# Designing a minibinder against a Uma2 family endonuclease

The target was a Uma2 family endonuclease from Micromonosporaceae.

Target sequence: MVALEEECPDDYDVTQAVEVRINRTRSFIPDVLVTTSTAAAREPSRYEAHEVVLAVEIVSPSTRSIDRVLKPTLYAQAGIPFYWRIEVEDDGLVVHTYKIDAVNEVYLETGRWTKFVDTGEPFPVNLSVDRITPRRR

Starting binder: GHQVKAYSDGEPSEYLRKKIEERLPIMEKEAEKLGVNLIYMVLFDDENPPEVYFILKDGENPVKVNKMVVEKQ

This is the structural model for those sequences.
């Protein structure tokens, strides 16, 4: 179970393994998505980028630097308001939280979290970092 | 000389390489002005024209992106 889903208010929906159409030519499958409940109620097989509130990606020290830039660049270009990067290390997880700079269409880091993600965006979250990813406990 | 890190998920055509080479000096000047690094990514699709993203980044953080869509040859 994704611990983020447990804190998610009714206005939003948390899901995994669902494709997001980033632009006319590209789609990706974020590790975790947060969408509006209205969008999720349509039961889509693929979300449009404007329906996505938060995209979450899990990376490791072996992830190449270009691969760390690719998806967040395209998510920001598509206008997805929030992005989290979860760094998987031998000693645990680090969560980097980002908010879009709509003018420059890039992400600005809003926090770096090693124990708890404590943020009000996209909604109030106080979540133990070690409970976030379903791939690693 | 300067080296711009490049990434591609396919093999660029001669035409695409030429278009990239035409844009690259402009992007390099902008990166120098901002004191940041420049990379670019070429992304191919089976059904649509390739896209090129010129990314100005400060460390690991992109600060500006210029997108170029190149029509089919």
């Amino acid at each position: 179970m994704v611990a983020l889903e447990e804190e998610c208010p009714d206005d939003y929906d948390v899901t995994q393994a669902v494709e997001v159409r980033i632009n006319r030519t590209r789609s990706f499958i974020p590790d975790v998505l947060v969408t509006t409940s209205t969008a999720a109620a349509r039961e889509p097989s693929r979300y449009e980028a404007h329906e996505v509130v938060l995209a979450v990606e899990i990376v490791s020290p072996s992830t190449r630097s270009i691969d760390r830039v690719l998806k967040p660049t395209l998510y920001a270009q598509a206008g997805i308001p929030f992005y989290w990067r979860i760094e998987v290390e031998d000693d645990g997880l680090v969560v980097h939280t980002y908010k879009i700079d709509a003018v420059n269409e890039v992400y600005l880091e809003t926090g770096r979290w090693t124990k708890f993600v404590d943020t009000g965006e996209p909604f109030p979250v106080n979540l133990s970092v070690d409970r976030i990813t379903p791939r690693r406990r | 000389g300067h080296q711009v890190k490049a990434y591609s998920d396919g093999e660029p055509s001669e035409y695409l390489r030429k278009k990239i080479e035409e844009r690259l000096p402009i992007m390099e000047k902008e990166a120098e002005k901002l004191g940041v690094n420049l990379i670019y990514m070429v992304l191919f699709d089976d059904e649509n024209p390739p896209e090129v993203y010129f990314i100005l980044k400060d460390g690991e953080n992109p600060v500006k992106v210029n997108k170029m869509v190149v029509e089919k040859q």

Every structure and binding outcome here comes from prediction; nothing was measured.

## The binder's strands and the target's helical face

The first variant, I55T with V65S, was predicted to bind more loosely than the starting design. The binder's Ile55 had rested on the target's Thr73, and its Val65 on Thr73 and Gln77. Smaller, polar side chains probably covered that surface less well, though the variant could not be placed reliably enough to tell.

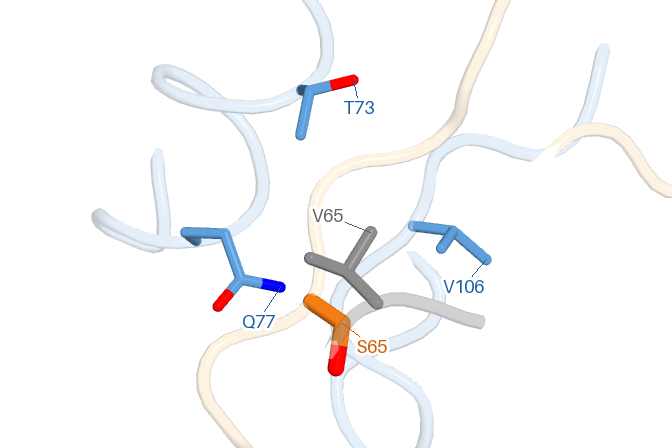
V65S overlaid on the earlier pose near Thr73, Gln77 and Val106, with the old side chain gray, the new one orange and target residues blue. Dashes in these pictures mark polar contacts in a single prediction; the text counts only contacts that most of the models share.

Binding was evaluated for N61Y and K64L, which were predicted to hurt it. The binder's Asn61 had only grazed the target's Tyr98 and Glu109, and Lys64 had grazed Val106. No dependable pose emerged, and such faint original contacts do not explain the loss.

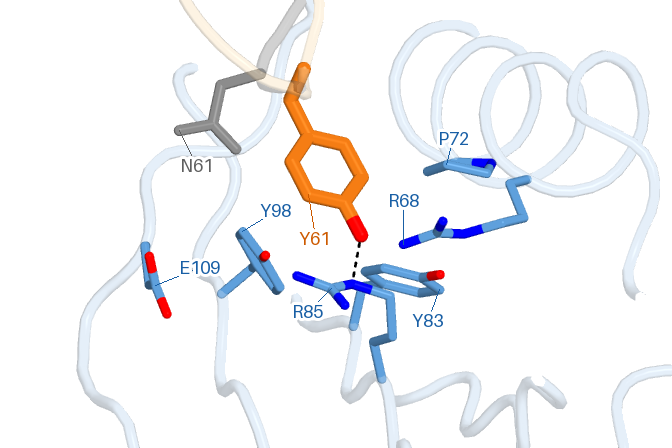
N61Y with the target's Arg68, Pro72, Tyr83, Arg85, Tyr98 and Glu109.

With L43Y, E51V, Y53F and K67I, the modelled binder appeared to hold less tightly. Its Leu43 had nestled against the target's Arg26, Leu70 and Leu74 while hydrogen bonding to Arg26 through the backbone, and Tyr53 also lay on Leu74. Glu51 and Lys67 had made little or no contact. A bulky tyrosine may have crowded the leucine's site, but the new pose was uncertain.

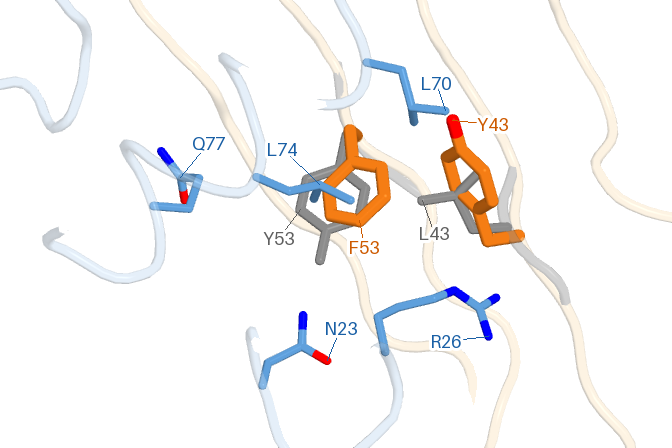
L43Y and Y53F overlaid on the earlier pose near the target's Arg26, Leu70 and Leu74.

For Y7E with E51Y, the prediction was looser binding, with no trustworthy pose. The binder's Tyr7 had leaned on the target's Ile66, a hydrophobic partner that would suit a charged glutamate poorly. Glu51 had brushed Asn23 and Arg26, so removing its negative charge near an arginine may also have mattered.

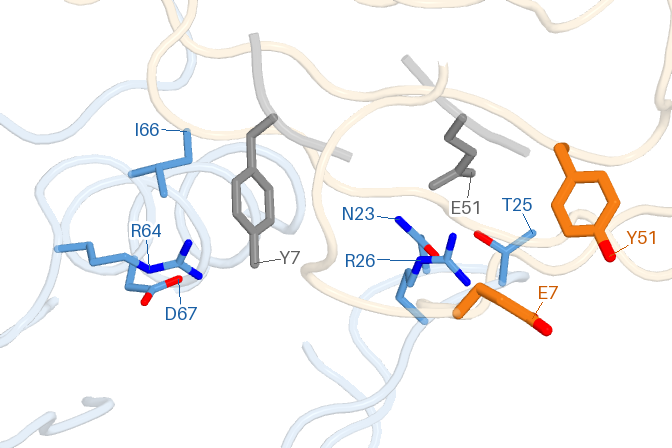
E51Y and Y7E overlaid on the earlier pose near the target's Asn23, Arg26 and Ile66.

The conservative set Y7F, L43V, N48D and I55V also hurt predicted binding and left the pose unresolved. It trimmed the binder's side chains facing the target's Ile66, Leu70, Leu74 and Thr73, and added a charge where Asn48 had skimmed Arg24 and Thr25. Small losses may have added up, but no swap can be singled out.

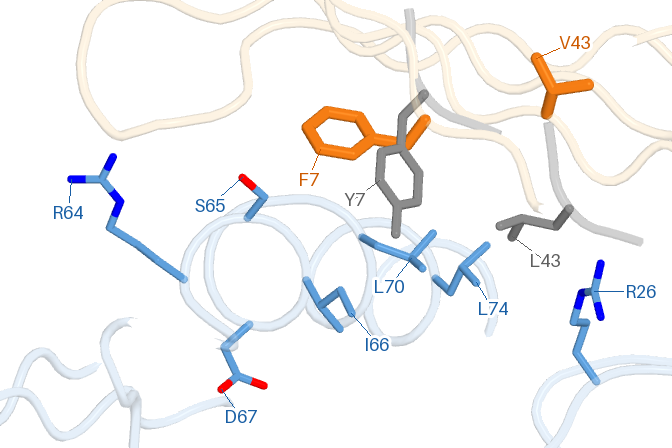
Y7F and L43V with the target's Arg26, Ile66, Leu70 and Leu74.

With F44D, E60Y, P62E and V65A, the binder was expected to bind less tightly. Its Phe44 had made a backbone hydrogen bond to the target's Arg26, and Pro62 had lightly touched Thr73, Val106 and Tyr107. Replacing Glu60 removed a like charge near the target's Glu87, but alanine offered Thr73 and Gln77 less surface than Val65 had. The new contacts could not be established.

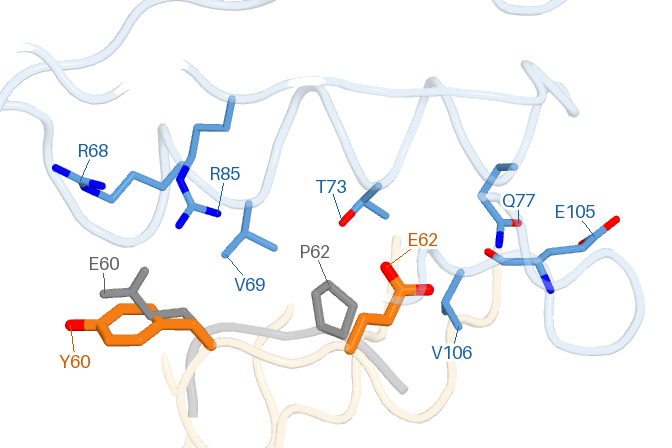
E60Y and P62E overlaid on the earlier pose near the target's Arg68, Thr73, Arg85 and Val106.

The variant carrying F44H, I55L, N61S and V65H was computed to bind more loosely, again without a settled pose. The binder's Ile55 and Val65, both against the target's Thr73, are branched close to the backbone, a shape that favors strands. Leucine and histidine may have fitted less well, though the swaps facing Arg26 and Tyr98 cloud that reading.

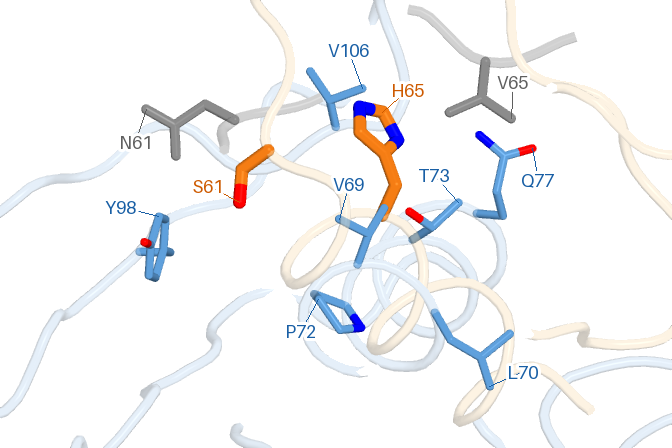
V65H and N61S overlaid on the earlier pose near the target's Thr73, Gln77 and Tyr98.

## The binder's second strand

Pairing M41V with L43I hurt predicted binding. The binder's Met41 had stretched across the target's Ile66, Leu70 and Thr73, with Leu43 continuing the cover onto Leu74. Both replacements were hydrophobic and strand-friendly, which suggests that reach and shape mattered here, although no reliable pose confirmed it.

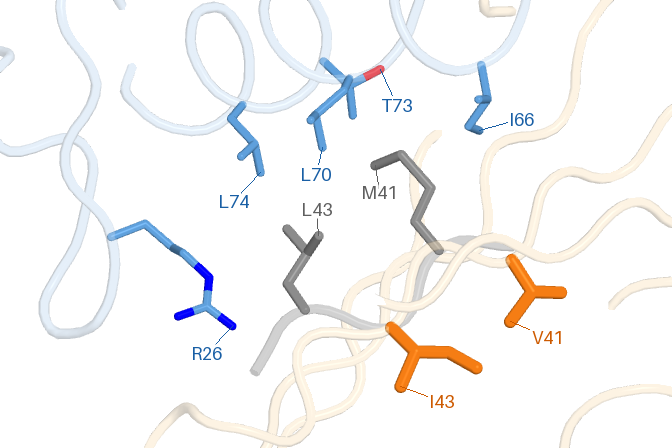
L43I and M41V overlaid on the earlier pose near the target's Ile66, Leu70, Thr73 and Leu74.

With K5L, L43Q, F44N and K64E, the binder appeared weaker in the prediction and could not be positioned with confidence. Its Lys5 and Lys64 had contributed little contact, and Phe44's bond to the target's Arg26 had used the backbone. A plausible cost was putting polar glutamine where Leu43 had met the target's Leu70 and Leu74. The starting design remained the incumbent.

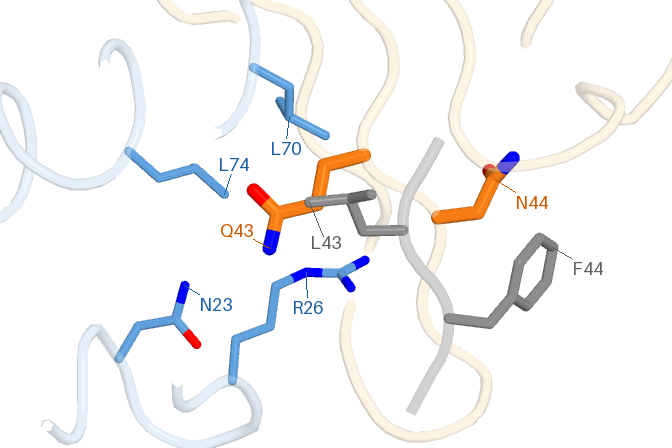
L43Q and F44N with the target's Asn23, Arg26, Leu70 and Leu74.

## The loop at position 60 and the fourth strand

For P49E with E60D, the prediction was tighter binding. Binder position 49 made no lasting contact before or after. Glu60 had sat near the target's like-charged Glu87, whereas the shorter Asp60 just brushed Arg68 and Val69. Eased repulsion is one possible reason, though the two swaps were not tested separately. Both were carried into the new incumbent.

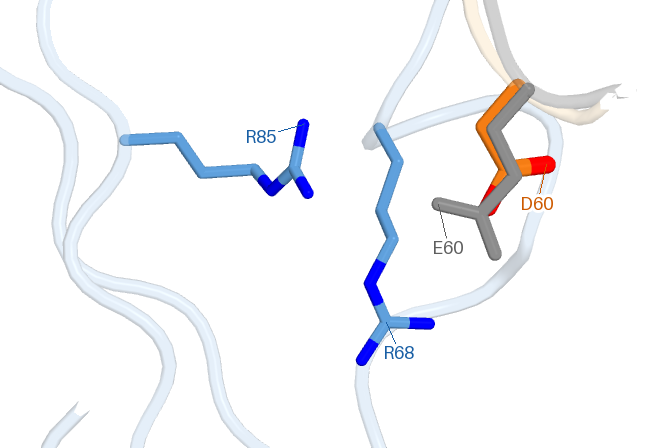
E60D with the target's Arg68 and Arg85.

Binding was evaluated for K5E, E11P, I55V and P62I, which were predicted to help it greatly. The binder's Pro62 had only skimmed the target, but Ile62 settled against Val69, Pro72, Thr73 and Val106, a largely nonpolar patch suited to a branched hydrocarbon. Glu5 hydrogen bonded to the target's Ser65, where Lys5 had found no steady partner. Val55 kept Val69 but gave up Thr73, and position 11 stayed out of contact.

Elsewhere, the binder's Asp46 came to lie against the target's Thr25 with a backbone-to-backbone hydrogen bond. Leu43 regained its backbone bond to Arg26 while losing its packing there, and Asn61 lost a hydrogen bond to Tyr98. Ile62 and Glu5 are likely contributors, but neither was isolated. I55V had appeared in a weaker variant earlier, so its own effect is unclear. All four swaps joined the incumbent.

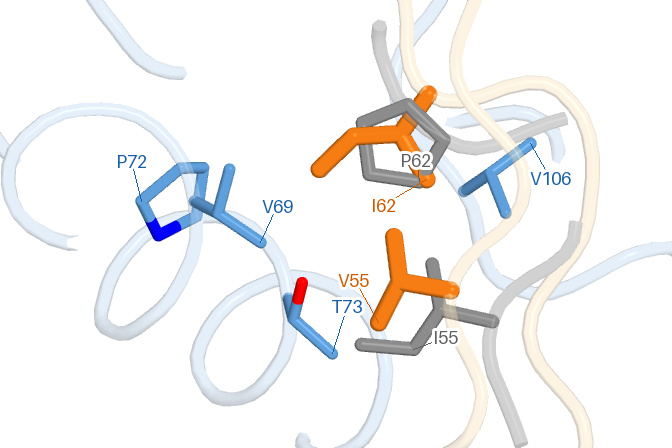
P62I and I55V with the target's Val69, Pro72, Thr73 and Val106.

With Y7F, D46K, Y53F and I62P, the modelled binder appeared to bind far less tightly. Restoring proline reduced the contact with the target's Val69, Thr73 and Val106 to a graze and let go of Pro72. The binder's Asp46 had formed a salt bridge with the target's Arg21 and held Thr25; Lys46 did neither, as might be expected of a positive charge among arginines. Phe7 kept Ile66 but lost Leu70, while Phe53 stayed on Leu74.

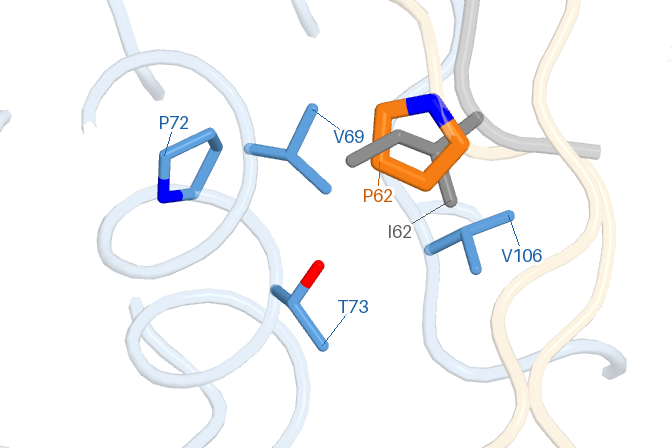
I62P with the target's Val69, Pro72, Thr73 and Val106.

The modest-looking pair M41L and D60E was predicted to bind far more loosely. The binder's Leu41 met the same target residues as Met41 had. In the incumbent, Asp60 now lay against the target's Arg85 and formed a salt bridge with it, despite being near Glu87. Glu60 kept the bridge but not the packing, and the binder's Asp46 lost its backbone bond to Thr25. These changes hardly explain so large a drop, and Glu87 repulsion does not account for it.

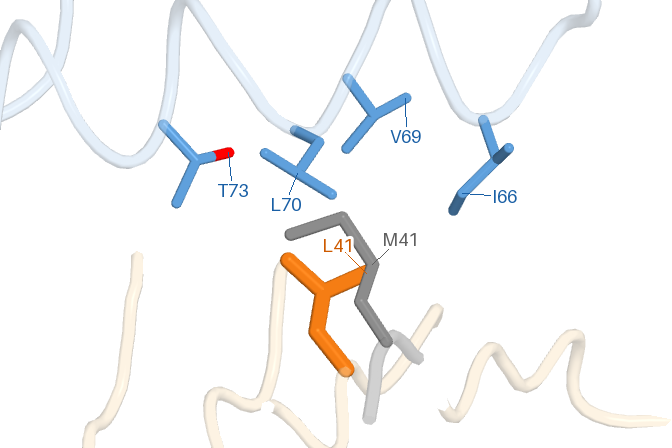
M41L with the target's Ile66, Val69, Leu70 and Thr73.

## The acidic loop and the neighboring strands

The combination F44V, E47D, Y53F and V65L hurt predicted binding badly, although it added some contacts. The binder's Phe53 reached the target's Thr73 and Gln77 as well as Leu74, Leu65 added Val106, and position 44 still just brushed Arg26.

The shorter Asp47 kept Glu47's salt bridge to the target's Arg24 but no longer lay on Thr25. The binder's Asp46 also lost Thr25, and Ile62 lost Pro72. The new contacts apparently could not make up for those losses.

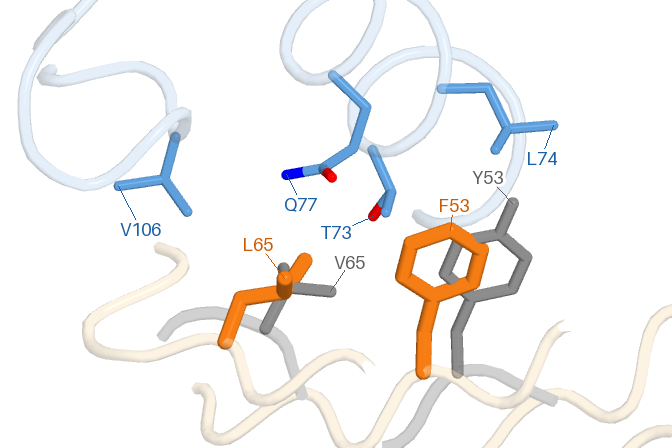
V65L and Y53F with the target's Thr73, Leu74, Gln77 and Val106.

With I39M, Y53L, V55R and K64N, the binder was expected to bind much less tightly, and no credible pose was found. Its Val55 had sat on the target's Val69 and its Tyr53 on Leu74, while Ile39 and Lys64 had been marginal. Forcing a long, charged arginine against a valine is a likely problem, and losing the aromatic ring may have added to it.

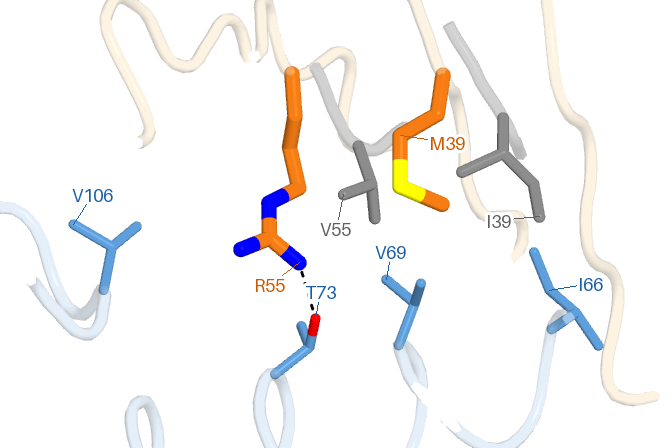
V55R and I39M with the target's Ile66, Val69, Thr73 and Val106.

For E47G with K64R, the prediction was far looser binding. Binder position 64 grazed the target's Val106 either way, but Gly47 lost both the salt bridge to Arg24 and the contact with Thr25. The backbone bonds from the binder's Leu43 and Asp46 went too, as did Glu51's salt bridge to Arg26, although Asp9 gained one there. Glycine may have loosened the whole loop as well as removing a charge.

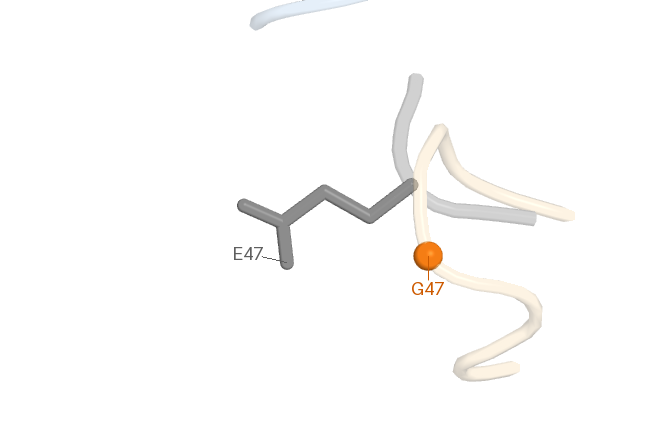
E47G, with the old binder overlaid on the new pose and no target residue close enough to draw.

Binding was evaluated for D45Y and K57R, which were predicted to hurt it. The binder's Tyr45 touched the target's Asn23 and Thr25, but hydrogen bonded to Asn23 where Asp45 had bonded to Thr25. Arg57 stayed on Val69 and added a hydrogen bond to Ser65. Meanwhile, Leu43 and Asp46 lost their backbone bonds and Glu47 its salt bridge to Arg24, suggesting that the bulky ring unsettled the loop.

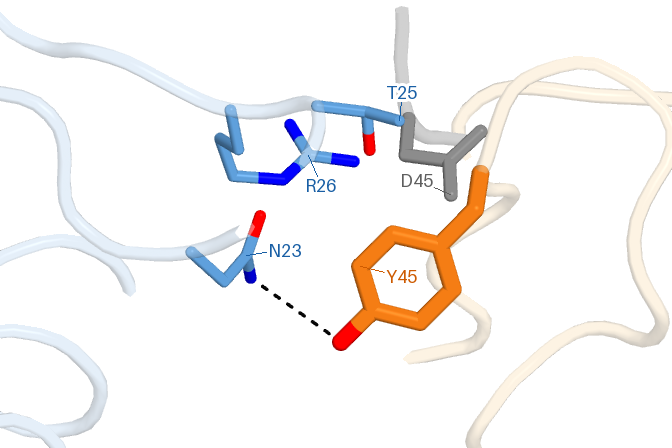
D45Y with the target's Asn23, Thr25 and Arg26.

## What this target wants from a binder

The best design carried K5E, E11P, P49E, I55V, E60D and P62I. It had a confidently modelled interface and was predicted to bind far more tightly than the start.

Final binder: GHQVEAYSDGPPSEYLRKKIEERLPIMEKEAEKLGVNLIYMVLFDDENEPEVYFVLKDGDNIVKVNKMVVEKQ

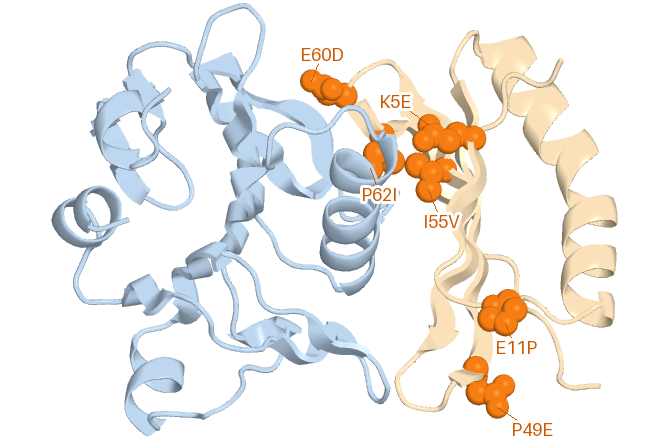
The final complex, with the target pale blue, the binder pale orange and side chains that differ from the start as orange spheres.

Because swaps always came in groups, the preferences at individual positions are inferences. The predictions favor well-fitted hydrophobic cover on the target's helical face: the binder's Tyr7, Met41, Leu43 and Tyr53 over Ile66, Leu70, Thr73 and Leu74. Compact, branched side chains complete it, with Val55 on Val69, Val65 on Thr73, and Ile62 spanning Val69, Pro72, Thr73 and Val106.

Around that face, they favor acidic side chains. The binder's Asp46, Glu47, Glu51 and Asp60 paired with the target's Arg21, Arg24, Arg26 and Arg85 respectively, while Glu5 hydrogen bonded to Ser65 and Asp45 to Thr25. Backbone bonds from Leu43 to Arg26 and from Asp46 to Thr25 appear worth preserving, since the latter vanished in several weaker variants.

The predictions argue against polar or charged replacements in the hydrophobic patch, proline at binder position 62, and bulk, positive charge or glycine at positions 45, 46 and 47 respectively. Even similar hydrophobic residues at 41 and 43 appeared only in weaker variants, and new contacts tended not to pay when the hold on the target's Arg24 and Thr25 slipped.